# Nanobody variants against a Bacillota antitoxin

The starting design was a 119-residue nanobody (VHH), modelled against a largely helical patch on the antitoxin component of a Bacillota toxin-antitoxin system. All structures and binding effects described here were computed, not measured.

Target sequence: MSFPNRDAQILAHILEYCNRVEKTLSRFGRNFDIFLEDQDYMDSVSMNLLQIGELAGKFSDAYVQETKPQMDWRAIKNMRNMFAHDYGSMDKDRIWQTATEDIPALKAYCERALTEDF

Starting nanobody: QVQLVESGGGLVQAGGSLRLSCAASGYISSIYSMGWYRQAPGKERELVAGIDLRGDDTYYADSVKGRFTISRDNAKNTVYLQMNSLKPEDTAVYYCAAKRTMFRPFSYWGQGTQVTVSS

Predicted starting complex, target first:
């Protein structure tokens, strides 16, 4: 009888939040001007990103060391700094770029890792 | 394409100081973060210090906190590593590195500059 891999469970939860970001982008529209004008849109994306950051901090040390050539878990864990400095459009630009550029890469990573590494 | 060029390495006695520079060129508007890695003979390359170019957030390896300071000059697209109170265990090749997006690993690398700290 095998026990669940804790790092795999963390990855599965991160993947779920990645999917929620993509659904939010699809629901509201993948356009930065729309994002800037809708507080519910910004809040939904931001909440999902913060959850991903919290989960990334829970990986085992071994997993982080083995996988750091593929993902920067330190940067993901510290993503909340992006929200603690909510000053004008610069922070919103970073949130948008993370949601539209980083999330697809993280989603693809999680899908591959859950299929091939566990 | 991003090119990174390090300078400032050399030989220094323990307790001394060096300042490394890394100049970036090419598609530099897309760089999210720059940093310094080091690799001693027979060891894995390790992150020493990094800086987020949009928020000036800095981060350091525990082994260098309080001794090393990373900073930048946005006008010259250059980051610096001020290394104080150097120890023989700081001896390594130091690499400048850059990454385009927050989540991905550093993917642009300089050629490296040797730092040797004699006891």
């Amino acid at each position: 009888m095998s026990f669940p891999n804790r790092d795999a469970q963390i990855l599965a939860h991160i993947l779920e939040y990645c999917n929620r970001v993509e659904k939010t982008l699809s629901r509201f529209g993948r356009n930065f001007d729309i994002f800037l004008e809708d507080q519910d849109y910004m809040d939904s994306v931001s909440m999902n990103l913060l959850q991903i950051g919290e989960l990334a901090g829970k990986f085992s040390d071994a997993y982080v060391q083995e996988t750091k050539p593929q993902m920067d878990w330190r940067a993901i864990k510290n993503m909340r700094n992006m929200f603690a400095h909510d000053y004008g459009s610069m922070d919103k630009d970073r949130i948008w770029q993370t949601a539209t550029e980083d999330i697809p890469a993280l989603k693809a990573y999680c899908e591959r890792a859950l299929t091939e590494d566990f | 394409q991003v090119q990174l060029v390090e300078s400032g390495g050399g030989l220094v006695q323990a307790g001394g100081s060096l300042r490394l520079s890394c100049a970036a060129s090419g598609y530099i508007s897309s760089i999210y973060s720059m940093g310094w890695y080091r690799q001693a003979p027979g060891k894995e390359r390790e992150l020493v210090a990094g800086i987020d170019l949009r928020g000036d957030d800095t981060y350091y390896a525990d082994s260098v906190k309080g001794r090393f300071t990373i900073s930048r000059d946005n006008a010259k697209n250059t980051v610096y590593l001020q290394m104080n109170s150097l120890k023989p265990e700081d001896t390594a090749v130091y690499y400048c590195a850059a990454k385009r997006t927050m989540f991905r690993p550093f993917s642009y690398w300089g050629q490296g500059t040797q730092v040797t700290v004699s006891s």

Residues are numbered sequentially along each chain, not by an antibody scheme, and belong to the nanobody unless assigned to the target. CDR3 lay across target residues P69 to M79 and T98 to L106, with K99 and R100 paired with the target's D72 and E101. CDR1 and CDR2 met target R94, and CDR2 also reached target R74 and Q97. Each candidate was made from, and compared with, the best design so far, called the incumbent.

## 1. Position 105

The first mutation was P to A at position 105 in CDR3, where proline rested against target P69, Q70 and M71. Computed binding went down. Alanine gained a backbone hydrogen bond with target Q70 but lost target M71, and Y59 lost its hydrogen bond to target R74. The losses may have outweighed the gain in this background.

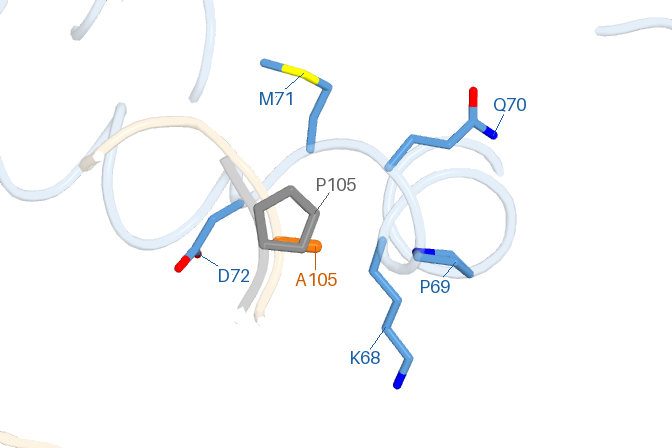
P to A at position 105 near target P69, Q70 and M71, with the old side chain gray, the new one orange and target residues blue. Throughout, dashed lines are the polar contacts of just the one model drawn; the discussion ignores those that don't recur across predictions.

## 2. Position 57

D57 in CDR2, which only grazed target N81, was changed to E. Predicted binding was essentially unchanged. Glutamate merely brushed target R74 and N78, so the longer acid apparently added little.

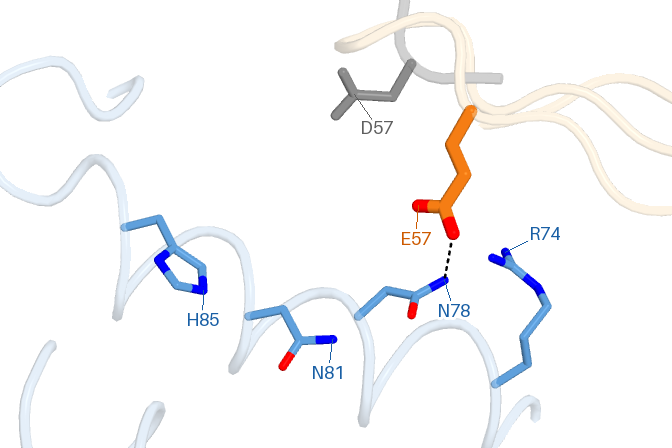
D to E at position 57, with target R74, N78 and N81.

## 3. Position 32

This candidate carried Y to K at position 32 in CDR1, replacing a ring that lay against target R94. It outperformed the incumbent in silico and replaced it. Lysine formed salt bridges with target E101 and D102, and R54 also paired with target D102. Matching this acidic patch probably outweighed the contacts that T101 and M102 lost.

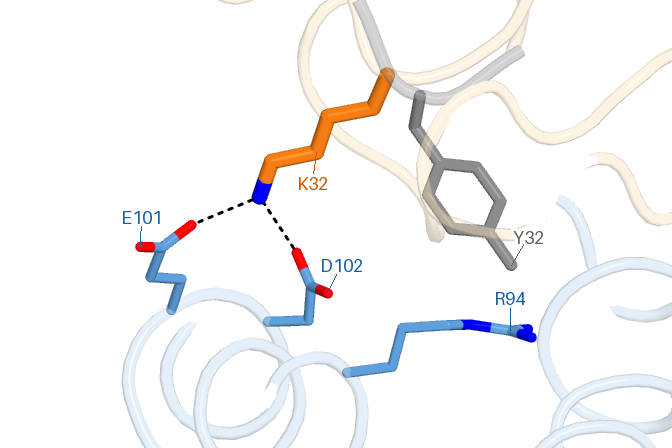
Y to K at position 32, with target R94, E101 and D102.

## 4. Position 105

P to A at position 105 was tried again, now alongside K32, with proline still touching target P69 to M71. Computed binding held level. Alanine contacted only target Q70, and its backbone hydrogen bond there, which proline cannot donate, may have offset the reduced packing.

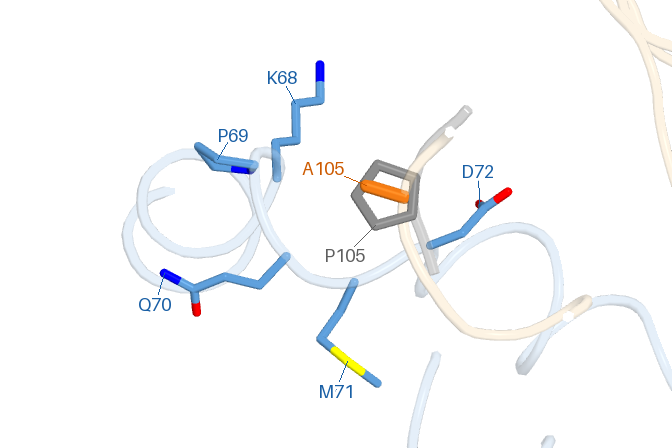
P to A at position 105, with target K68 through D72.

## 5. Position 101

T101 in CDR3, which had no persistent target contact, was changed to N. The candidate matched the incumbent in silico. Asparagine hydrogen-bonded to the backbone of target E101 and lay against target D102, but these additions brought no evident benefit.

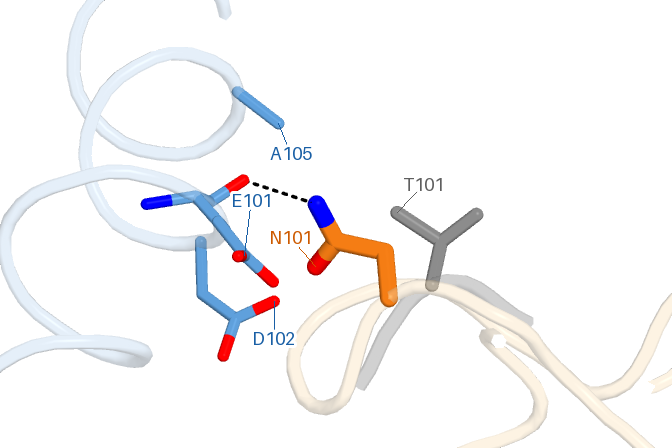
T to N at position 101, with target E101, D102 and A105.

## 6. Position 103

The mutation F to L at position 103 replaced a CDR3 ring nestled among target A75, I76, M79, T98, D102 and L106. It was predicted to weaken binding greatly. Leucine kept the backbone hydrogen bond with target D72 but no longer reached target A75, M79 or T98, and K32 lost its salt bridge to target D102. The smaller side chain probably underfilled the pocket in this version of the loop.

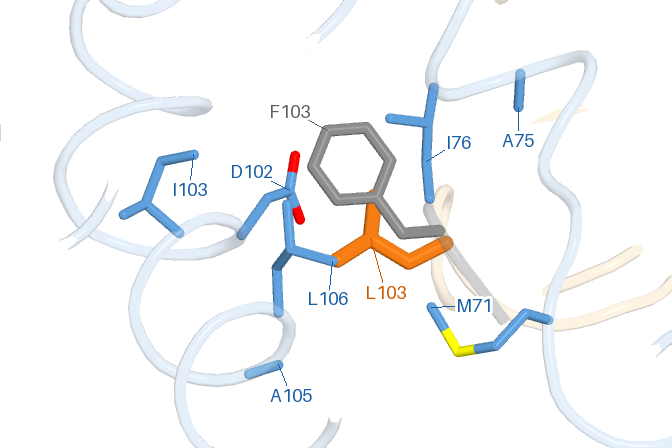
F to L at position 103, with target A75, I76, D102 and L106.

## 7. Position 102

M102 in CDR3, in only marginal contact with target D72, A75 and D102, became R. This was expected to reduce affinity. Arginine formed a salt bridge with target D102 and a hydrogen bond with target T98, but approached the positive target R94. In this setting, repulsion may have exceeded the gains.

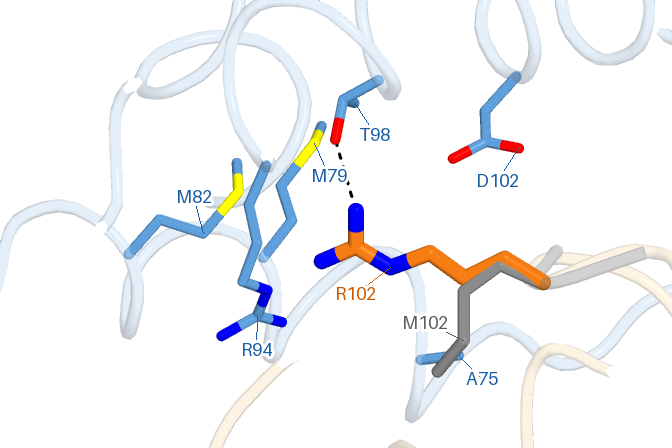
M to R at position 102, with target R94, T98 and D102.

## 8. Position 57

D to F at position 57 replaced an acid that now touched target N81 and formed a salt bridge with target R94. Computed binding fell sharply. Phenylalanine lay against target M82 instead, and both K32 and R54 lost their salt bridges to target D102. A hydrophobic contact was apparently a poor exchange for charge pairing.

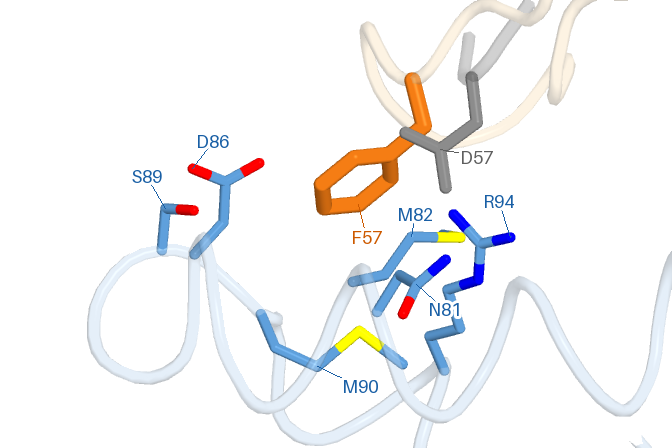
D to F at position 57, with target N81, M82 and R94.

## 9. Position 104

R104 in CDR3, which hydrogen-bonded to the backbone of target Q70 and touched target M71, was changed to L. The mutation was predicted to strengthen binding and was carried forward. Leucine sat against target M71 and A105, a nonpolar surface that plausibly suited it better than a charged side chain.

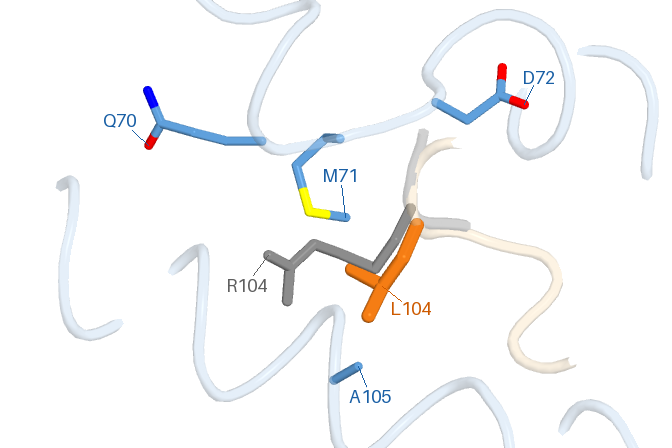
R to L at position 104, with target Q70, M71 and A105.

## 10. Positions 101, 102, 103 and 105

Four CDR3 mutations were combined: T to N at position 101, M to R at 102, F to L at 103 and P to A at 105. T101 had skimmed target D102 and A105, while the M102 backbone bonded to target D102. F103 had occupied the pocket around target I76, M79 and L106, and P105 had covered target P69 to M71. Computed binding went up, making this candidate the incumbent.

N101 hydrogen-bonded to the backbone of target D102. R102 formed a salt bridge with that residue and a hydrogen bond with target Q97, though it sat near target R94. L103 now reached target M79 and I103, while the nanobody's A105 touched target M71 and made a backbone bond with target Q70. None of these mutations had helped alone in earlier backgrounds, so they may have worked through a joint fit with one another or with L104. No single one could be credited.

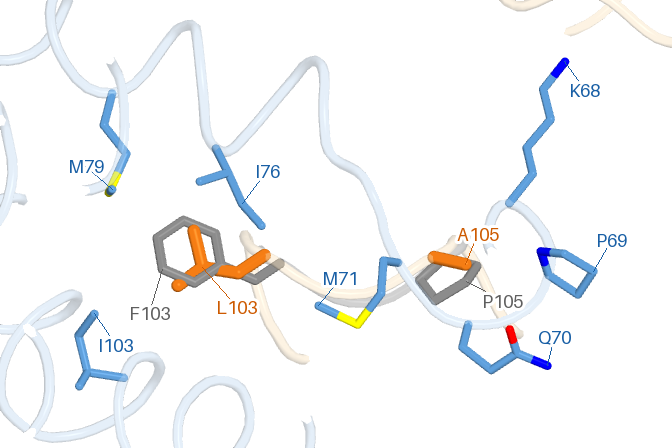
F to L at position 103 and P to A at position 105, with target Q70, M71, I76, M79 and I103.

## 11. Position 104

L104, seated against target M71 and A105, was changed to Y. The candidate underperformed badly in silico. Tyrosine kept both partners and hydrogen-bonded to the backbone of target A105, but N101 lost its contacts with target D102, as did the K32 charge pair. The larger ring may have displaced the loop.

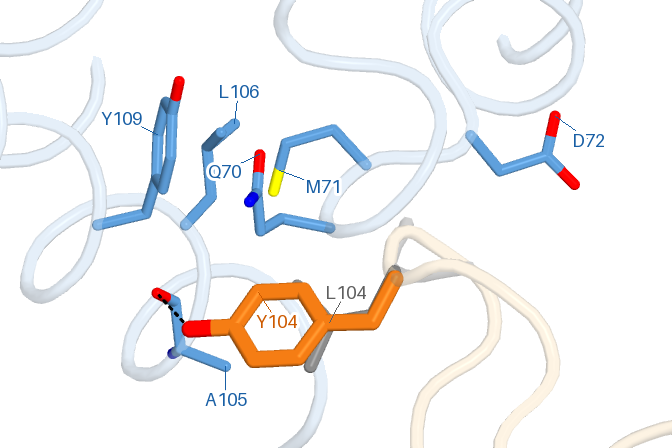
L to Y at position 104, with target M71 and A105.

## 12. Position 57

D to E at position 57 was revisited, with aspartate now lying against target R94 in a salt bridge. Expected affinity stayed about the same. Glutamate preserved both interactions, suggesting that charge mattered more than length here.

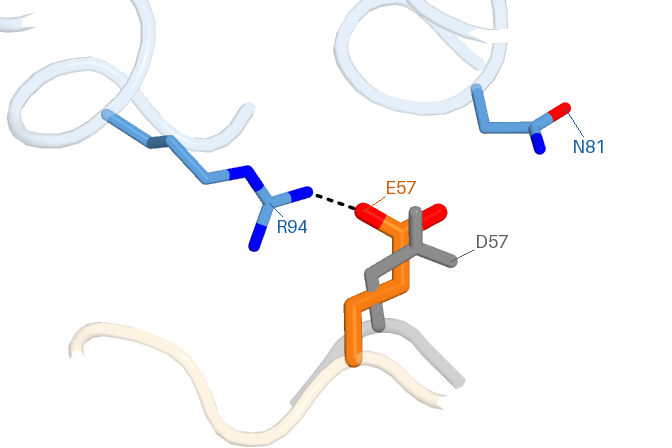
D to E at position 57, with target N81 and R94.

## 13. Position 105

This candidate carried A to H at position 105, where alanine touched target Q70 and M71 and made a backbone bond with the former. A large drop in computed binding followed. Histidine retained the bond but contacted target P69 instead of M71. Its ring may have been too bulky, although the contacts hardly explained so large a loss.

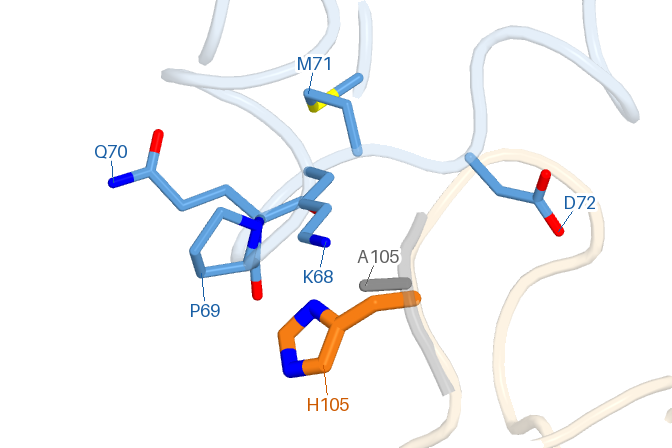
A to H at position 105, with target P69, Q70 and M71.

## 14. Position 104

L to V at position 104 shortened the side chain spanning target M71 and A105. This was expected to reduce affinity substantially. Valine touched only target M71, apparently lacking the reach to cover both.

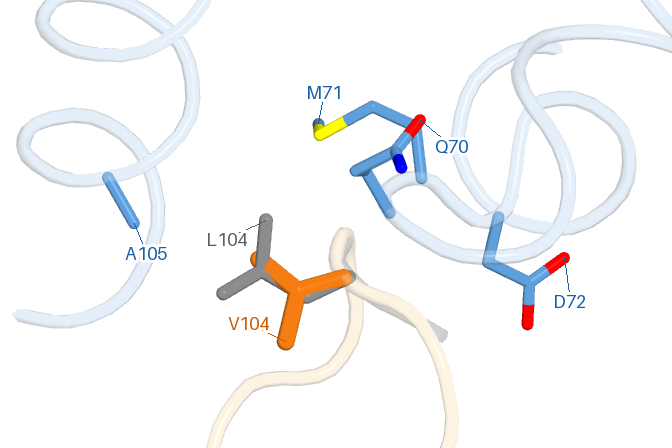
L to V at position 104, with target M71 and A105.

## 15. Position 104

The same leucine, between target M71 and A105, was changed to A. Computed binding went down steeply. Alanine only grazed target Q70 to D72, and neighboring R102 and L103 also lost contacts, suggesting that leucine had helped seat the loop.

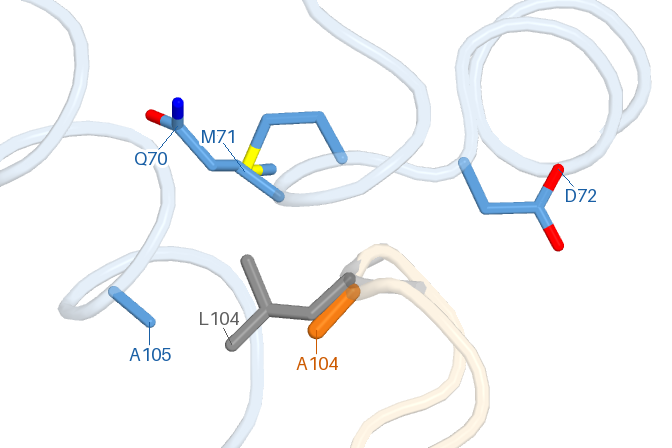
L to A at position 104, with target Q70, M71, D72 and A105.

## 16. Position 104

L to R at position 104 restored the starting residue at the contact with target M71 and A105. The reversion was predicted to weaken binding markedly. Arginine touched both and regained its hydrogen bond to the backbone of target Q70, but L103 lost target I103. Placing a charge on this nonpolar surface was probably costly.

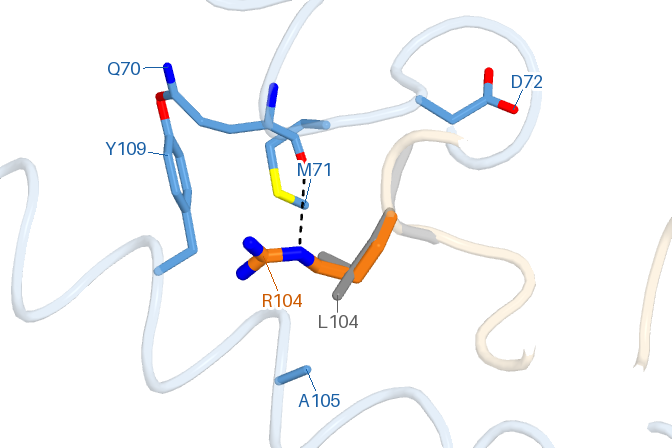
L to R at position 104, with target Q70, M71 and A105.

## 17. Position 54

R54 in CDR2, which leaned on target Q97, became H. Computed binding showed no clear change. Histidine made the same contact, so arginine's charge seemed dispensable in this background.

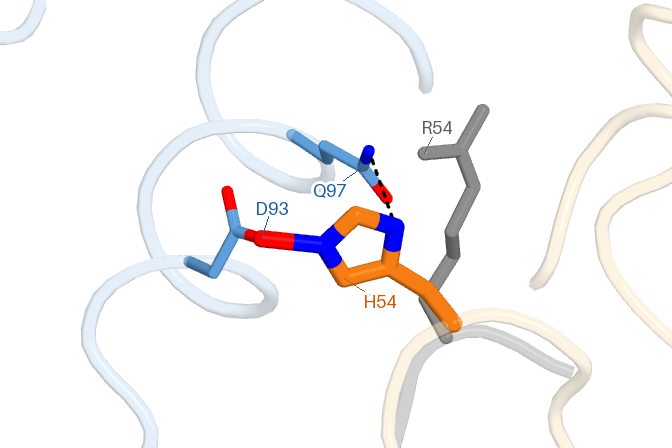
R to H at position 54, with target D93 and Q97.

## 18. Position 59

Y to D at position 59 replaced a CDR2 ring resting on target R74. The mutation was expected to enhance affinity and joined the incumbent. Aspartate formed a salt bridge with target R74 and a hydrogen bond with target N78, while framework residue E44 and the Y60 backbone gained hydrogen bonds to target Q65 and R74, respectively. Pairing with the arginine's charge was probably worth more than packing against it.

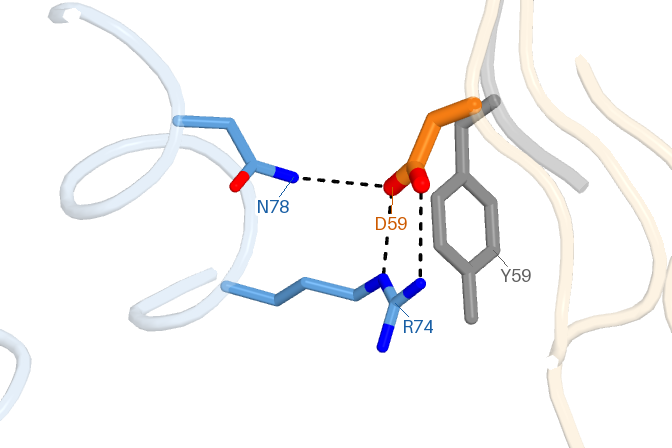
Y to D at position 59, with target R74 and N78.

## 19. Position 32

K to Y at position 32 returned the original residue in place of the lysine paired with target E101 and D102. The candidate fell far short of the incumbent in silico. Tyrosine made only glancing contact with target R94 and left neither salt bridge intact, supporting a role for positive charge here.

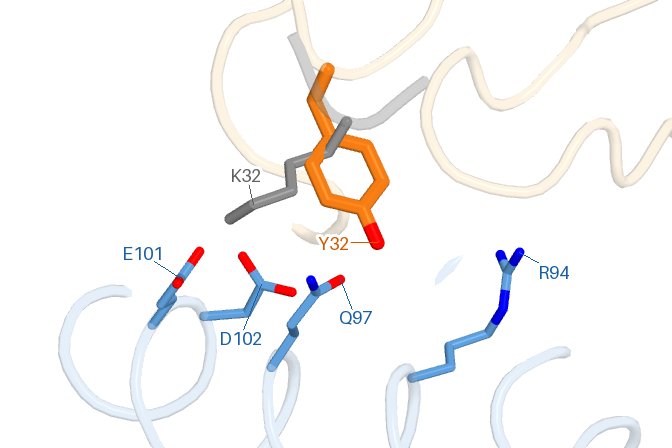
K to Y at position 32, with target R94, E101 and D102.

## 20. The resulting design and the target's preferences

Candidate 18 was the best overall, with a confidently modelled interface and much stronger predicted binding than the start. It carried the new residues K32, D59, N101, R102, L103, L104 and A105.

Final nanobody: QVQLVESGGGLVQAGGSLRLSCAASGYISSIKSMGWYRQAPGKERELVAGIDLRGDDTDYADSVKGRFTISRDNAKNTVYLQMNSLKPEDTAVYYCAAKRNRLLAFSYWGQGTQVTVSS

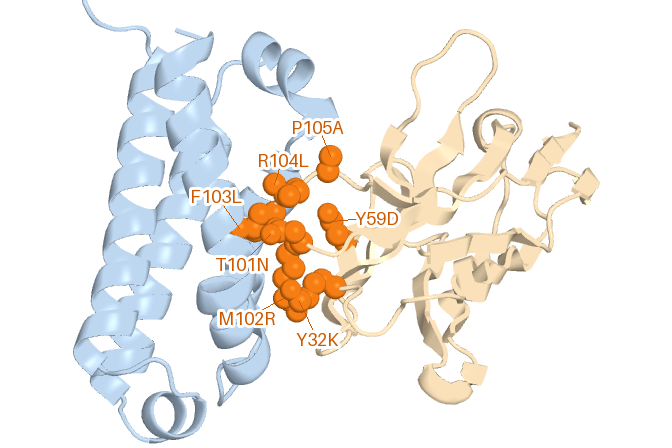
The final complex, with the target pale blue, the nanobody pale orange and side chains that differ from the start as orange spheres.

The predictions favored complementary charges around a hydrophobic CDR3 core: lysine at position 32 for target E101 and D102, aspartate at 59 for target R74, and either acid at 57 near target R94. D52 against target R94 and K99 paired with target D72 were retained but never varied, while position 54 tolerated arginine or histidine.

Within CDR3, the predictions favored leucine at 104 across target M71 and A105, and a hydrophobic side chain at 103 among target I76, M79 and L106. Backbone bonds from positions 103 and 105 to target D72 and Q70 accompanied this packing. N101, R102, L103 and A105 were favored only as a set, introduced with L104 already present. The choices to avoid, according to the predictions, were tyrosine at 32, phenylalanine at 57, histidine at 105, and smaller, aromatic or positively charged replacements for L104.